Client: The target is a sterol carrier family protein from Rhodobacterales: MSDVMAEAEAALKAKLADADIGGTVKFDIEGEGAIMVDDGGVRQGDDAADVTLKADADTFREILDGSLNPTAAFMGGKLTVDGDMGLAMKLASELG

The starting nanobody, numbered sequentially, is: ELQLVESGGGLVQAGGSLTVSCAASGSNFTIYWMGWSRQAPGKERELVAEITSDGTINYADTVKGRFTISRDNAKNTLYLQMNSLKPEDTAMYYCAAVAPGSSAEIAEPYWGQGTQVTVSG

Predicted complex (target, then binder):
């Protein structure tokens, strides 16, 4: 359980090292916890955000390892987006 | 509000060609992603081709080399040129888009109504 959160945090740090997010994004990993991402970096936490991306751990793992297109996950209902869709799409381009 | 209207579907013989179109209408907006999906009877909807605002294009392996996605920004129209059609390509073809949303709670994708493509033989 805790390994999922550490793995996700590390993957997001690697993927977003050079990204200009322009807001606060929350990754809500169903049954595990939340990870916060902003221009200050990546950390575990469950705070207020401009957009929340919610999915199960397997979906996030597939997105972060590149085997699942984040937009396709959203279109297929595996990824829920609540809040600033523009920020979500900008983030999706950085993860892809 | 973004509206997507597909057209150009029809009946075609195996080995034939067909182009389907998706006209996007609404206020001026940034479209981050557009794509074509298809759904055959009894099957799940399958992403066939996609194009992002920066021009990145991807195809499903089952259609690579046969289908071409393109966009005409002046007409706000997305195209899917389908060549060397097979009976397995028979499906309802849906246009989809992601654009800046203002949804109060959960964002939803924009979908068209679909256009039927039937490949005989």
């Amino acid at each position: 359980m805790s390994d999922v959160m550490a793995e996700a945090e590390a993957a997001l740090k690697a993927k977003l090292a050079d990204a200009d997010i322009g807001g606060t994004v929350k990754f809500d990993i169903e049954g595990e916890g939340a990870i916060m991402v902003d221009d200050g970096g990546v950390r575990q936490g469950d705070d207020a955000a401009d957009v929340t991306l919610k999915a199960d751990a397997d979906t996030f793992r597939e997105i972060l390892d590149g085997s699942l297109n984040p937009t396709a996950a959203f279109m297929g209902g595996k990824l829920t987006v609540d809040g600033d869709m523009g920020l979500a799409m900008k983030l999706a381009s950085e993860l892809g | 509000e973004l509206q997507l209207v597909e057209s150009g579907g029809g009946l075609v013989q195996a080995g034939g060609s067909l182009t389907v179109s998706c006209a996007a209408s609404g206020s001026n907006f940034t479209i981050y992603w557009m794509g074509w999906s298809r759904q055959a009877p009894g099957k799940e909807r399958e992403l066939v081709a996609e194009i992002t605002s920066d021009g990145t294009i991807n195809y499903a392996d089952t259609v690579k080399g046969r289908f071409t996605i393109s966009r005409d920004n002046a007409k706000n129209t997305l195209y899917l040129q389908m060549n060397s059609l097979k009976p397995e390509d028979t499906a309802m073809y849906y246009c989809a888009a992601v654009a800046p949303g203002s949804s109060a709670e959960i964002a939803e994708p924009y979908w068209g109504q679909g256009t039927q493509v039937t490949v005989s033989g």

Consultant: All structures and binding effects here are computed predictions, with no experimental measurement behind them.

Client: The first candidate is A107→P in the binder's CDR3. The alanine touches target F74 and V81, and its backbone hydrogen-bonds to that of V81.

Consultant: It ranks far worse than the start, our reference, and yields no reliable binding pose. Proline lacks an amide hydrogen and restricts the backbone, which probably spoils the pairing with V81.

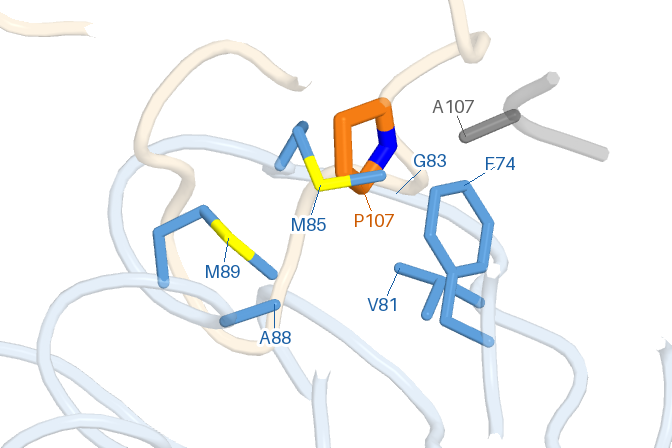
A107→P overlaid on the starting pose near target F74 and V81, with the old side chain gray, the new orange and target residues blue. In every panel, a dashed line is a polar contact in that particular model; some don't hold up in repeat predictions, and the text doesn't count them.

Client: What about A99→W with P109→M, both in CDR3? A99 grazes target M85, while P109 rests on target F74 and M75.

Consultant: Predicted affinity is much lower, and the placement is uncertain. Tryptophan may crowd the interface, or the loop may need proline's rigidity; the effects aren't separated.

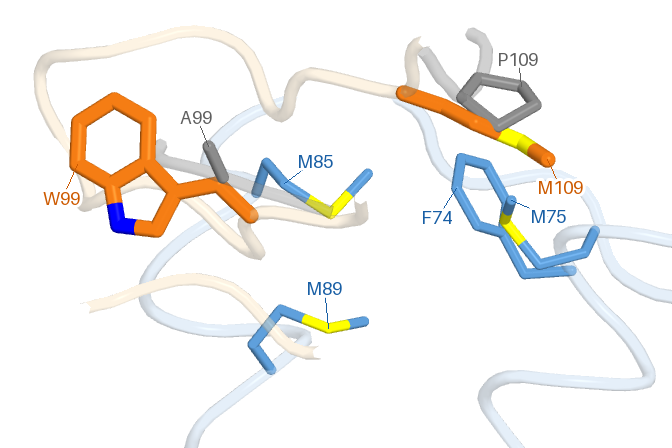
A99→W and P109→M overlaid on the starting pose beside target F74, M75 and M85.

Client: Next come Y32→I in CDR1, plus V98→M and A107→W in CDR3. On the target, Y32 touches G86 and M89, V98 touches F74, M85 and M89, and A107 meets F74 and V81.

Consultant: This ranks better and becomes the reference. I32 lies against target M85 and M89, and M98 spans T71, F74, M75 and M85. W107 keeps alanine's contacts, reaches M85 and hydrogen-bonds to the target's G83 backbone. Elsewhere, binder W111 gains a hydrogen bond to the M75 backbone, while binder E50 loses its bond to target N69. Fuller coverage of this greasy patch plausibly helps, though no single swap can take credit.

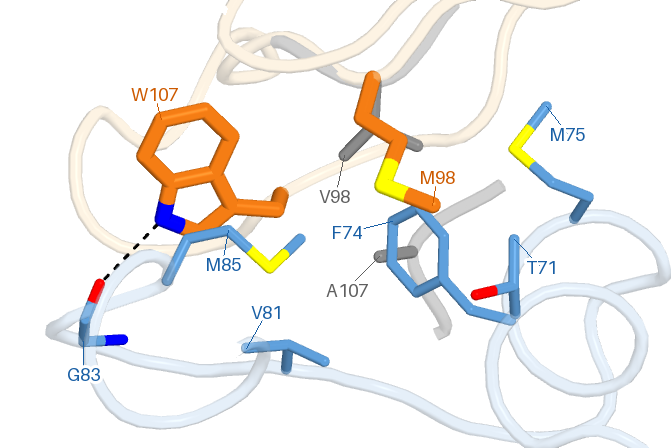
V98→M and A107→W among target T71, F74, M75, V81 and M85, with the old binder overlaid on the new pose.

Client: And T52→S in CDR2, where threonine leans on target M89?

Consultant: It ranks about the same, so the reference stays. Serine, a methyl group smaller, only brushes M89, suggesting that this contact contributes little.

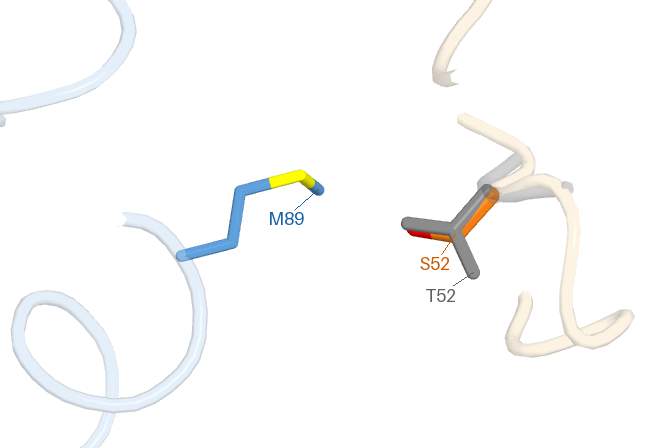
T52→S beside target M89.

Client: Consider P100→K, W107→Y and P109→A in CDR3. P100 has no lasting target contact, W107 engages target F74, V81, G83 and M85, and P109 covers F74 and M75.

Consultant: That candidate is inferior by the score. Y107 retains only M85, losing the hydrogen bonds, and A109 retains only M75. K100 finds no steady partner, and binder I106 loses contact with target D82. Uncovering F74 and unpairing the backbone probably account for the decline.

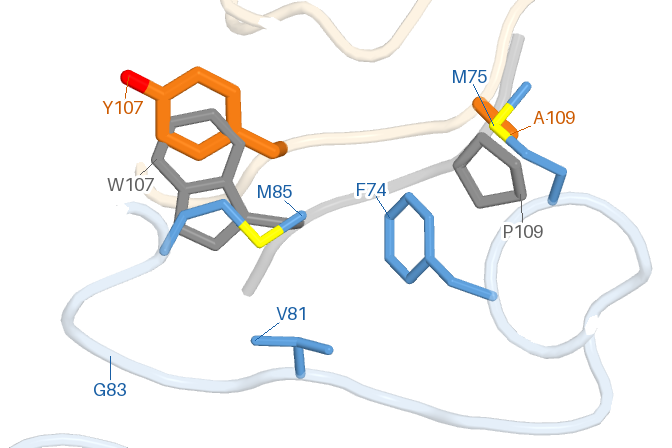
W107→Y and P109→A near target F74, M75, V81 and M85.

Client: Suppose P100→K comes with Y110→I instead. The proline has no stable contact, and Y110, also in CDR3, just skims target M75.

Consultant: The pair is predicted to stabilize the complex, and both swaps carry forward. K100 still has no steady partner and I110 still skims M75, so the contacts don't explain the gain.

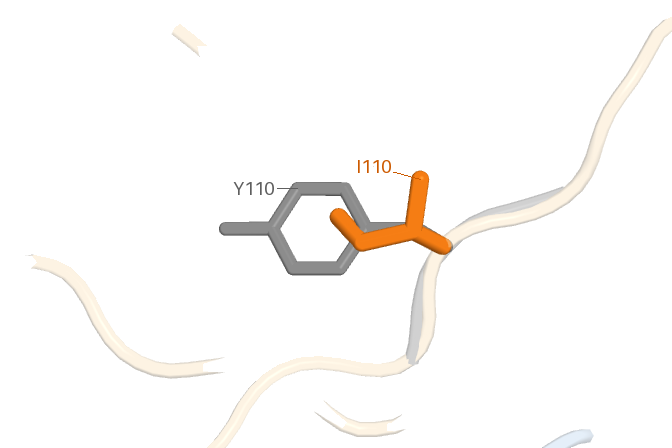
Y110→I, with no target residue near enough to draw.

Client: How about I106→W with W107→M? In CDR3, I106 sits against target T80 and D82, while W107 contacts F74, V81, G83 and M85.

Consultant: It ranks far worse, with no dependable pose. Methionine lacks tryptophan's broad ring and hydrogen-bond donor, and extra bulk at 106 may fit poorly against the target's strand. Either could be responsible.

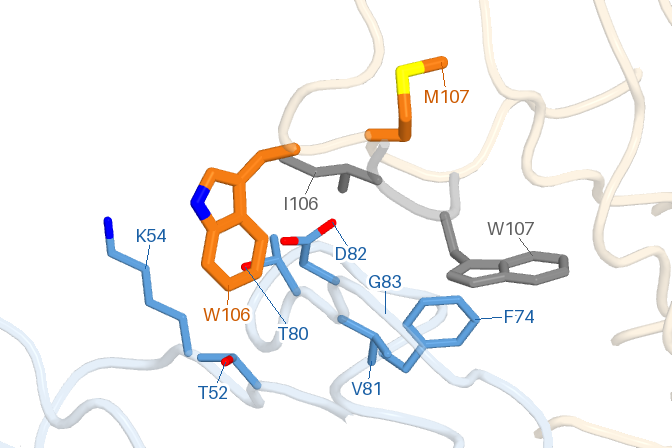
I106→W and W107→M near target F74, T80, V81 and D82.

Client: What does E105→T do? This CDR3 glutamate lies close to target D82.

Consultant: Predicted affinity is much higher, making this the reference. T105 hydrogen-bonds to D82, and its backbone pairs with that of target G83. The likely benefit is that repulsion between negative charges gives way to a small, neutral hydrogen-bonding partner.

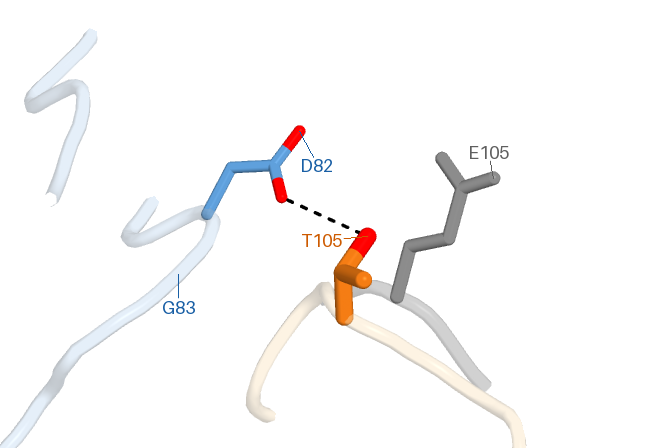
E105→T beside target D82 and G83.

Client: Take A104→S, W107→A and P109→A, all in CDR3. A104 has no persistent contact; W107 meets target F74, V81, G83 and M85, and P109 meets F74 and M75.

Consultant: These swaps are predicted to destabilize the complex greatly, and no trustworthy pose emerges. Removing both rings from around F74 seems a likelier cause than adding the serine.

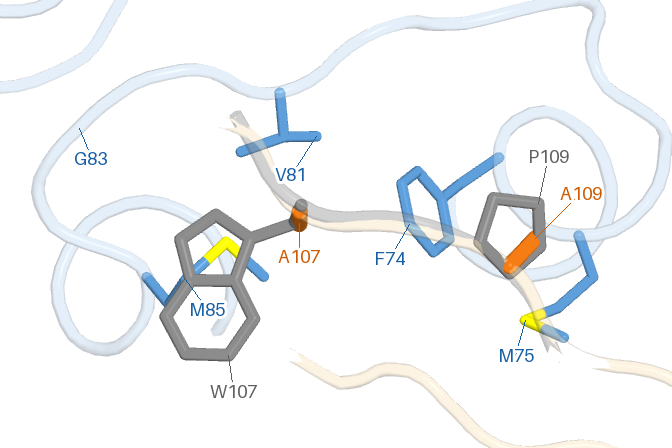
W107→A and P109→A near target F74, M75, V81 and M85.

Client: And T105→N, P109→N and I110→T? T105 bonds to target D82 and G83, P109 rests on F74 and M75, and I110 grazes M75.

Consultant: The result is far inferior by the score. N105 keeps the G83 backbone bond but loses D82. N109 still touches F74 and M75 and adds hydrogen bonds to their backbone, while T110 remains marginal. Those new bonds apparently cannot offset the changes, perhaps because D82 loses its partner and the loop loses rigidity.

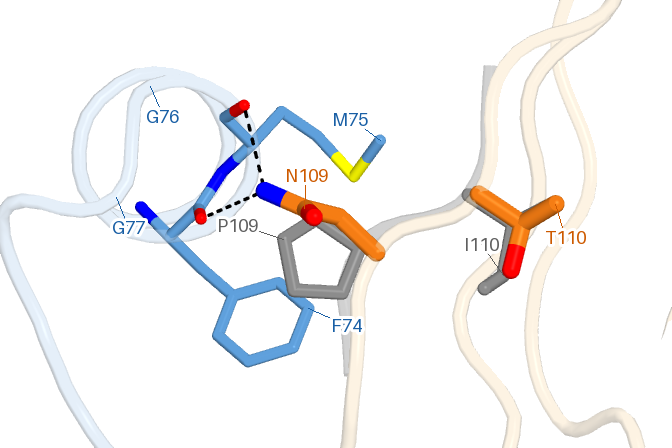
P109→N and I110→T near target F74, M75, G76 and G77.

Client: What about M98→Y alone? The methionine spans target T71, F74, M75 and M85.

Consultant: It ranks far worse. Tyrosine keeps F74, M75 and M85 and reaches target M89, but both it and binder W33 lose T71. A rigid ring probably fits between these helical residues less well than a flexible chain.

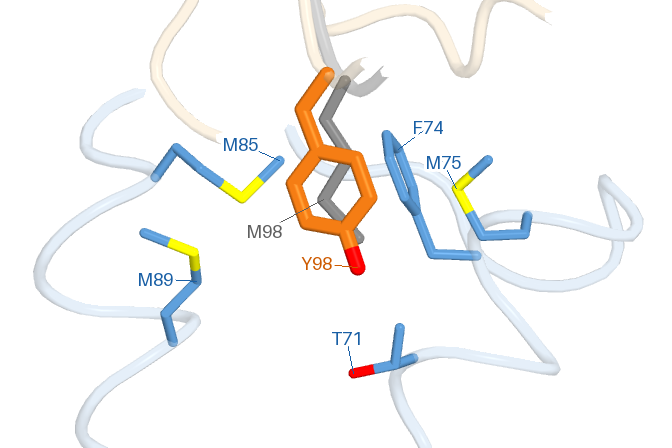
M98→Y among target T71, F74, M75, M85 and M89.

Client: Next is I32→Y with E108→Q. I32 touches target M85 and M89; E108, in CDR3, hardly reaches target F74.

Consultant: Predicted affinity is lower. The restored tyrosine adds target G86, binder M98 picks up M89, and Q108 stays peripheral. The contacts offer no clear explanation, and the ring's effect can't be separated from the lost charge.

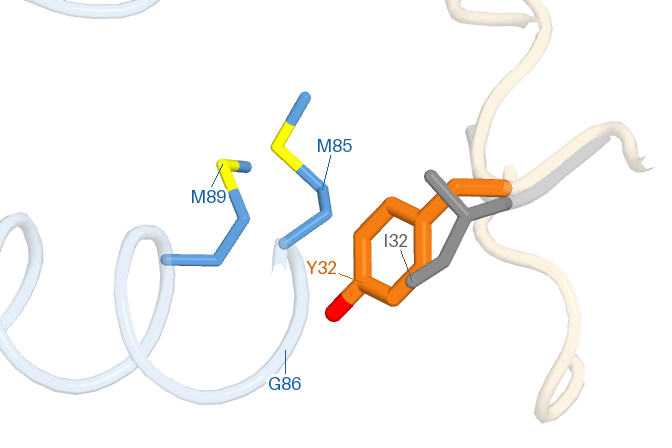
I32→Y beside target M85, G86 and M89.

Client: How does T105→K fare, replacing the threonine bonded to target D82 and G83?

Consultant: It ranks worse. Lysine preserves the backbone bond to G83 but forms no hydrogen bond with D82. A short, well-placed hydroxyl seems to suit this spot better than an opposite charge on a long chain.

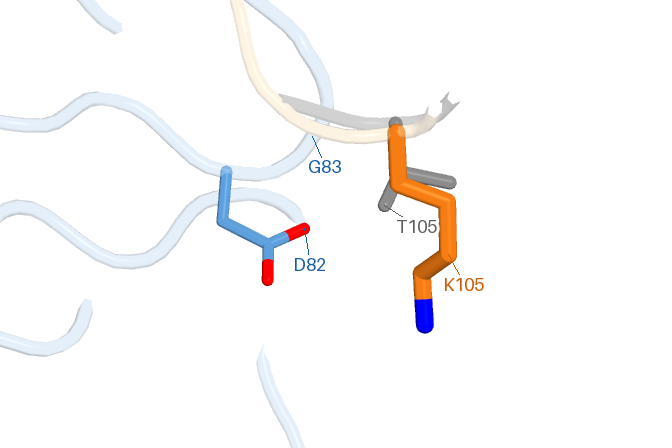
T105→K beside target D82 and G83.

Client: Suppose we combine I32→T, M98→L and E108→V. On the target, I32 touches M85 and M89, M98 covers T71, F74, M75 and M85, and E108 brushes F74.

Consultant: That is predicted to destabilize the complex substantially. T32 keeps only M85, L98 keeps only F74 and M75, and V108 remains at the fringe. The shorter side chains at 32 and 98 probably leave the hydrophobic surface underfilled.

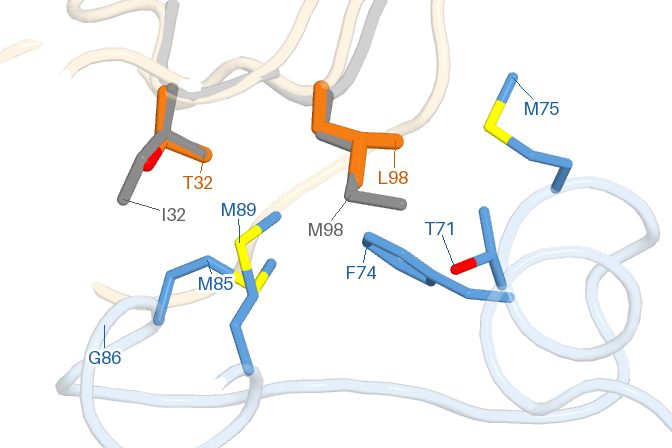
I32→T and M98→L near target T71, F74, M75, M85 and M89.

Client: What happens with W107→Y and P109→A on the present reference? W107 contacts target F74, V81, G83 and M85, and P109 contacts F74 and M75.

Consultant: The candidate ranks far worse, this time without a reliable pose. As before, smaller side chains probably weaken the grip around F74, and having T105 and I110 does not rescue the pair.

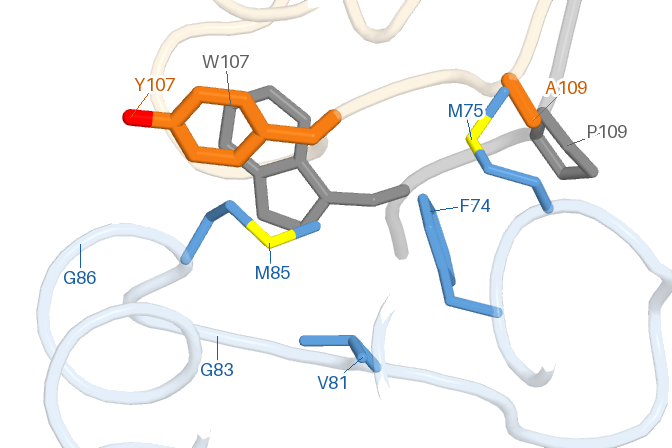
W107→Y and P109→A near target F74, M75, V81, G83 and M85.

Client: And W107→A by itself, replacing the residue that lies on target F74, V81 and M85 and bonds to G83?

Consultant: Predicted affinity is far lower, and no convincing placement emerges. This isolates the tryptophan's importance. Alanine allows backbone pairing with V81 in the starting design, so the loss probably reflects the missing ring's packing and the bond to G83.

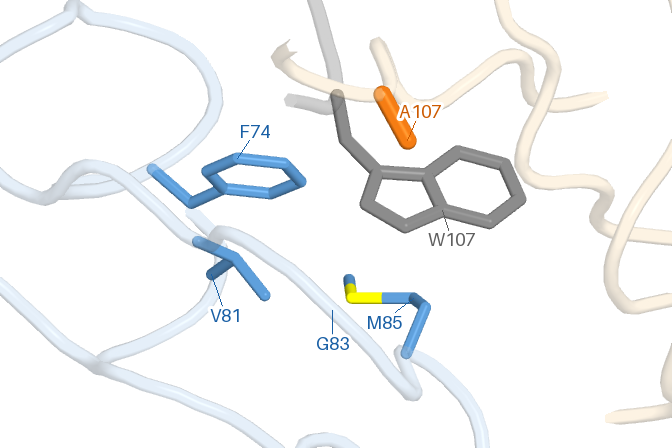
W107→A beside target F74, V81, G83 and M85.

Client: Which design is best overall?

Consultant: The one carrying Y32→I, V98→M, P100→K, E105→T, A107→W and Y110→I. It ranks far better than the start, and its interface is confidently predicted: ELQLVESGGGLVQAGGSLTVSCAASGSNFTIIWMGWSRQAPGKERELVAEITSDGTINYADTVKGRFTISRDNAKNTLYLQMNSLKPEDTAMYYCAAMAKGSSATIWEPIWGQGTQVTVSG

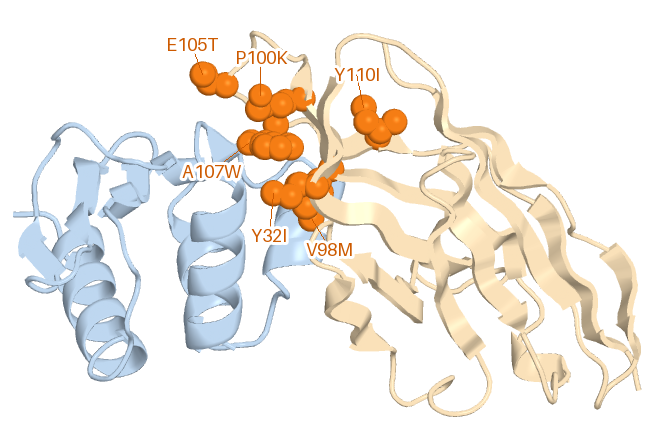
The final complex, with the target pale blue, the binder pale orange and the changed side chains as orange spheres.

Client: So what does this target want from a binder?

Consultant: The predictions favor hydrophobic coverage of the target's helical F74, M75, M85 and M89, together with hydrogen bonds along V81 to G83. On the binder, that means tryptophan at 107, flexible methionine at 98 and a small hydroxyl-bearing threonine at 105, facing target D82. Binder I32, W33, I106, P109 and framework W111 complete the interface, though their individual contributions aren't isolated.

They disfavor proline or alanine at 107, tyrosine at 98, and long charged side chains of either sign at 105. Every combination replacing P109 also ranks worse, so keeping it is prudent. Added contacts alone don't ensure higher predicted affinity; side-chain shape and placement appear to matter more.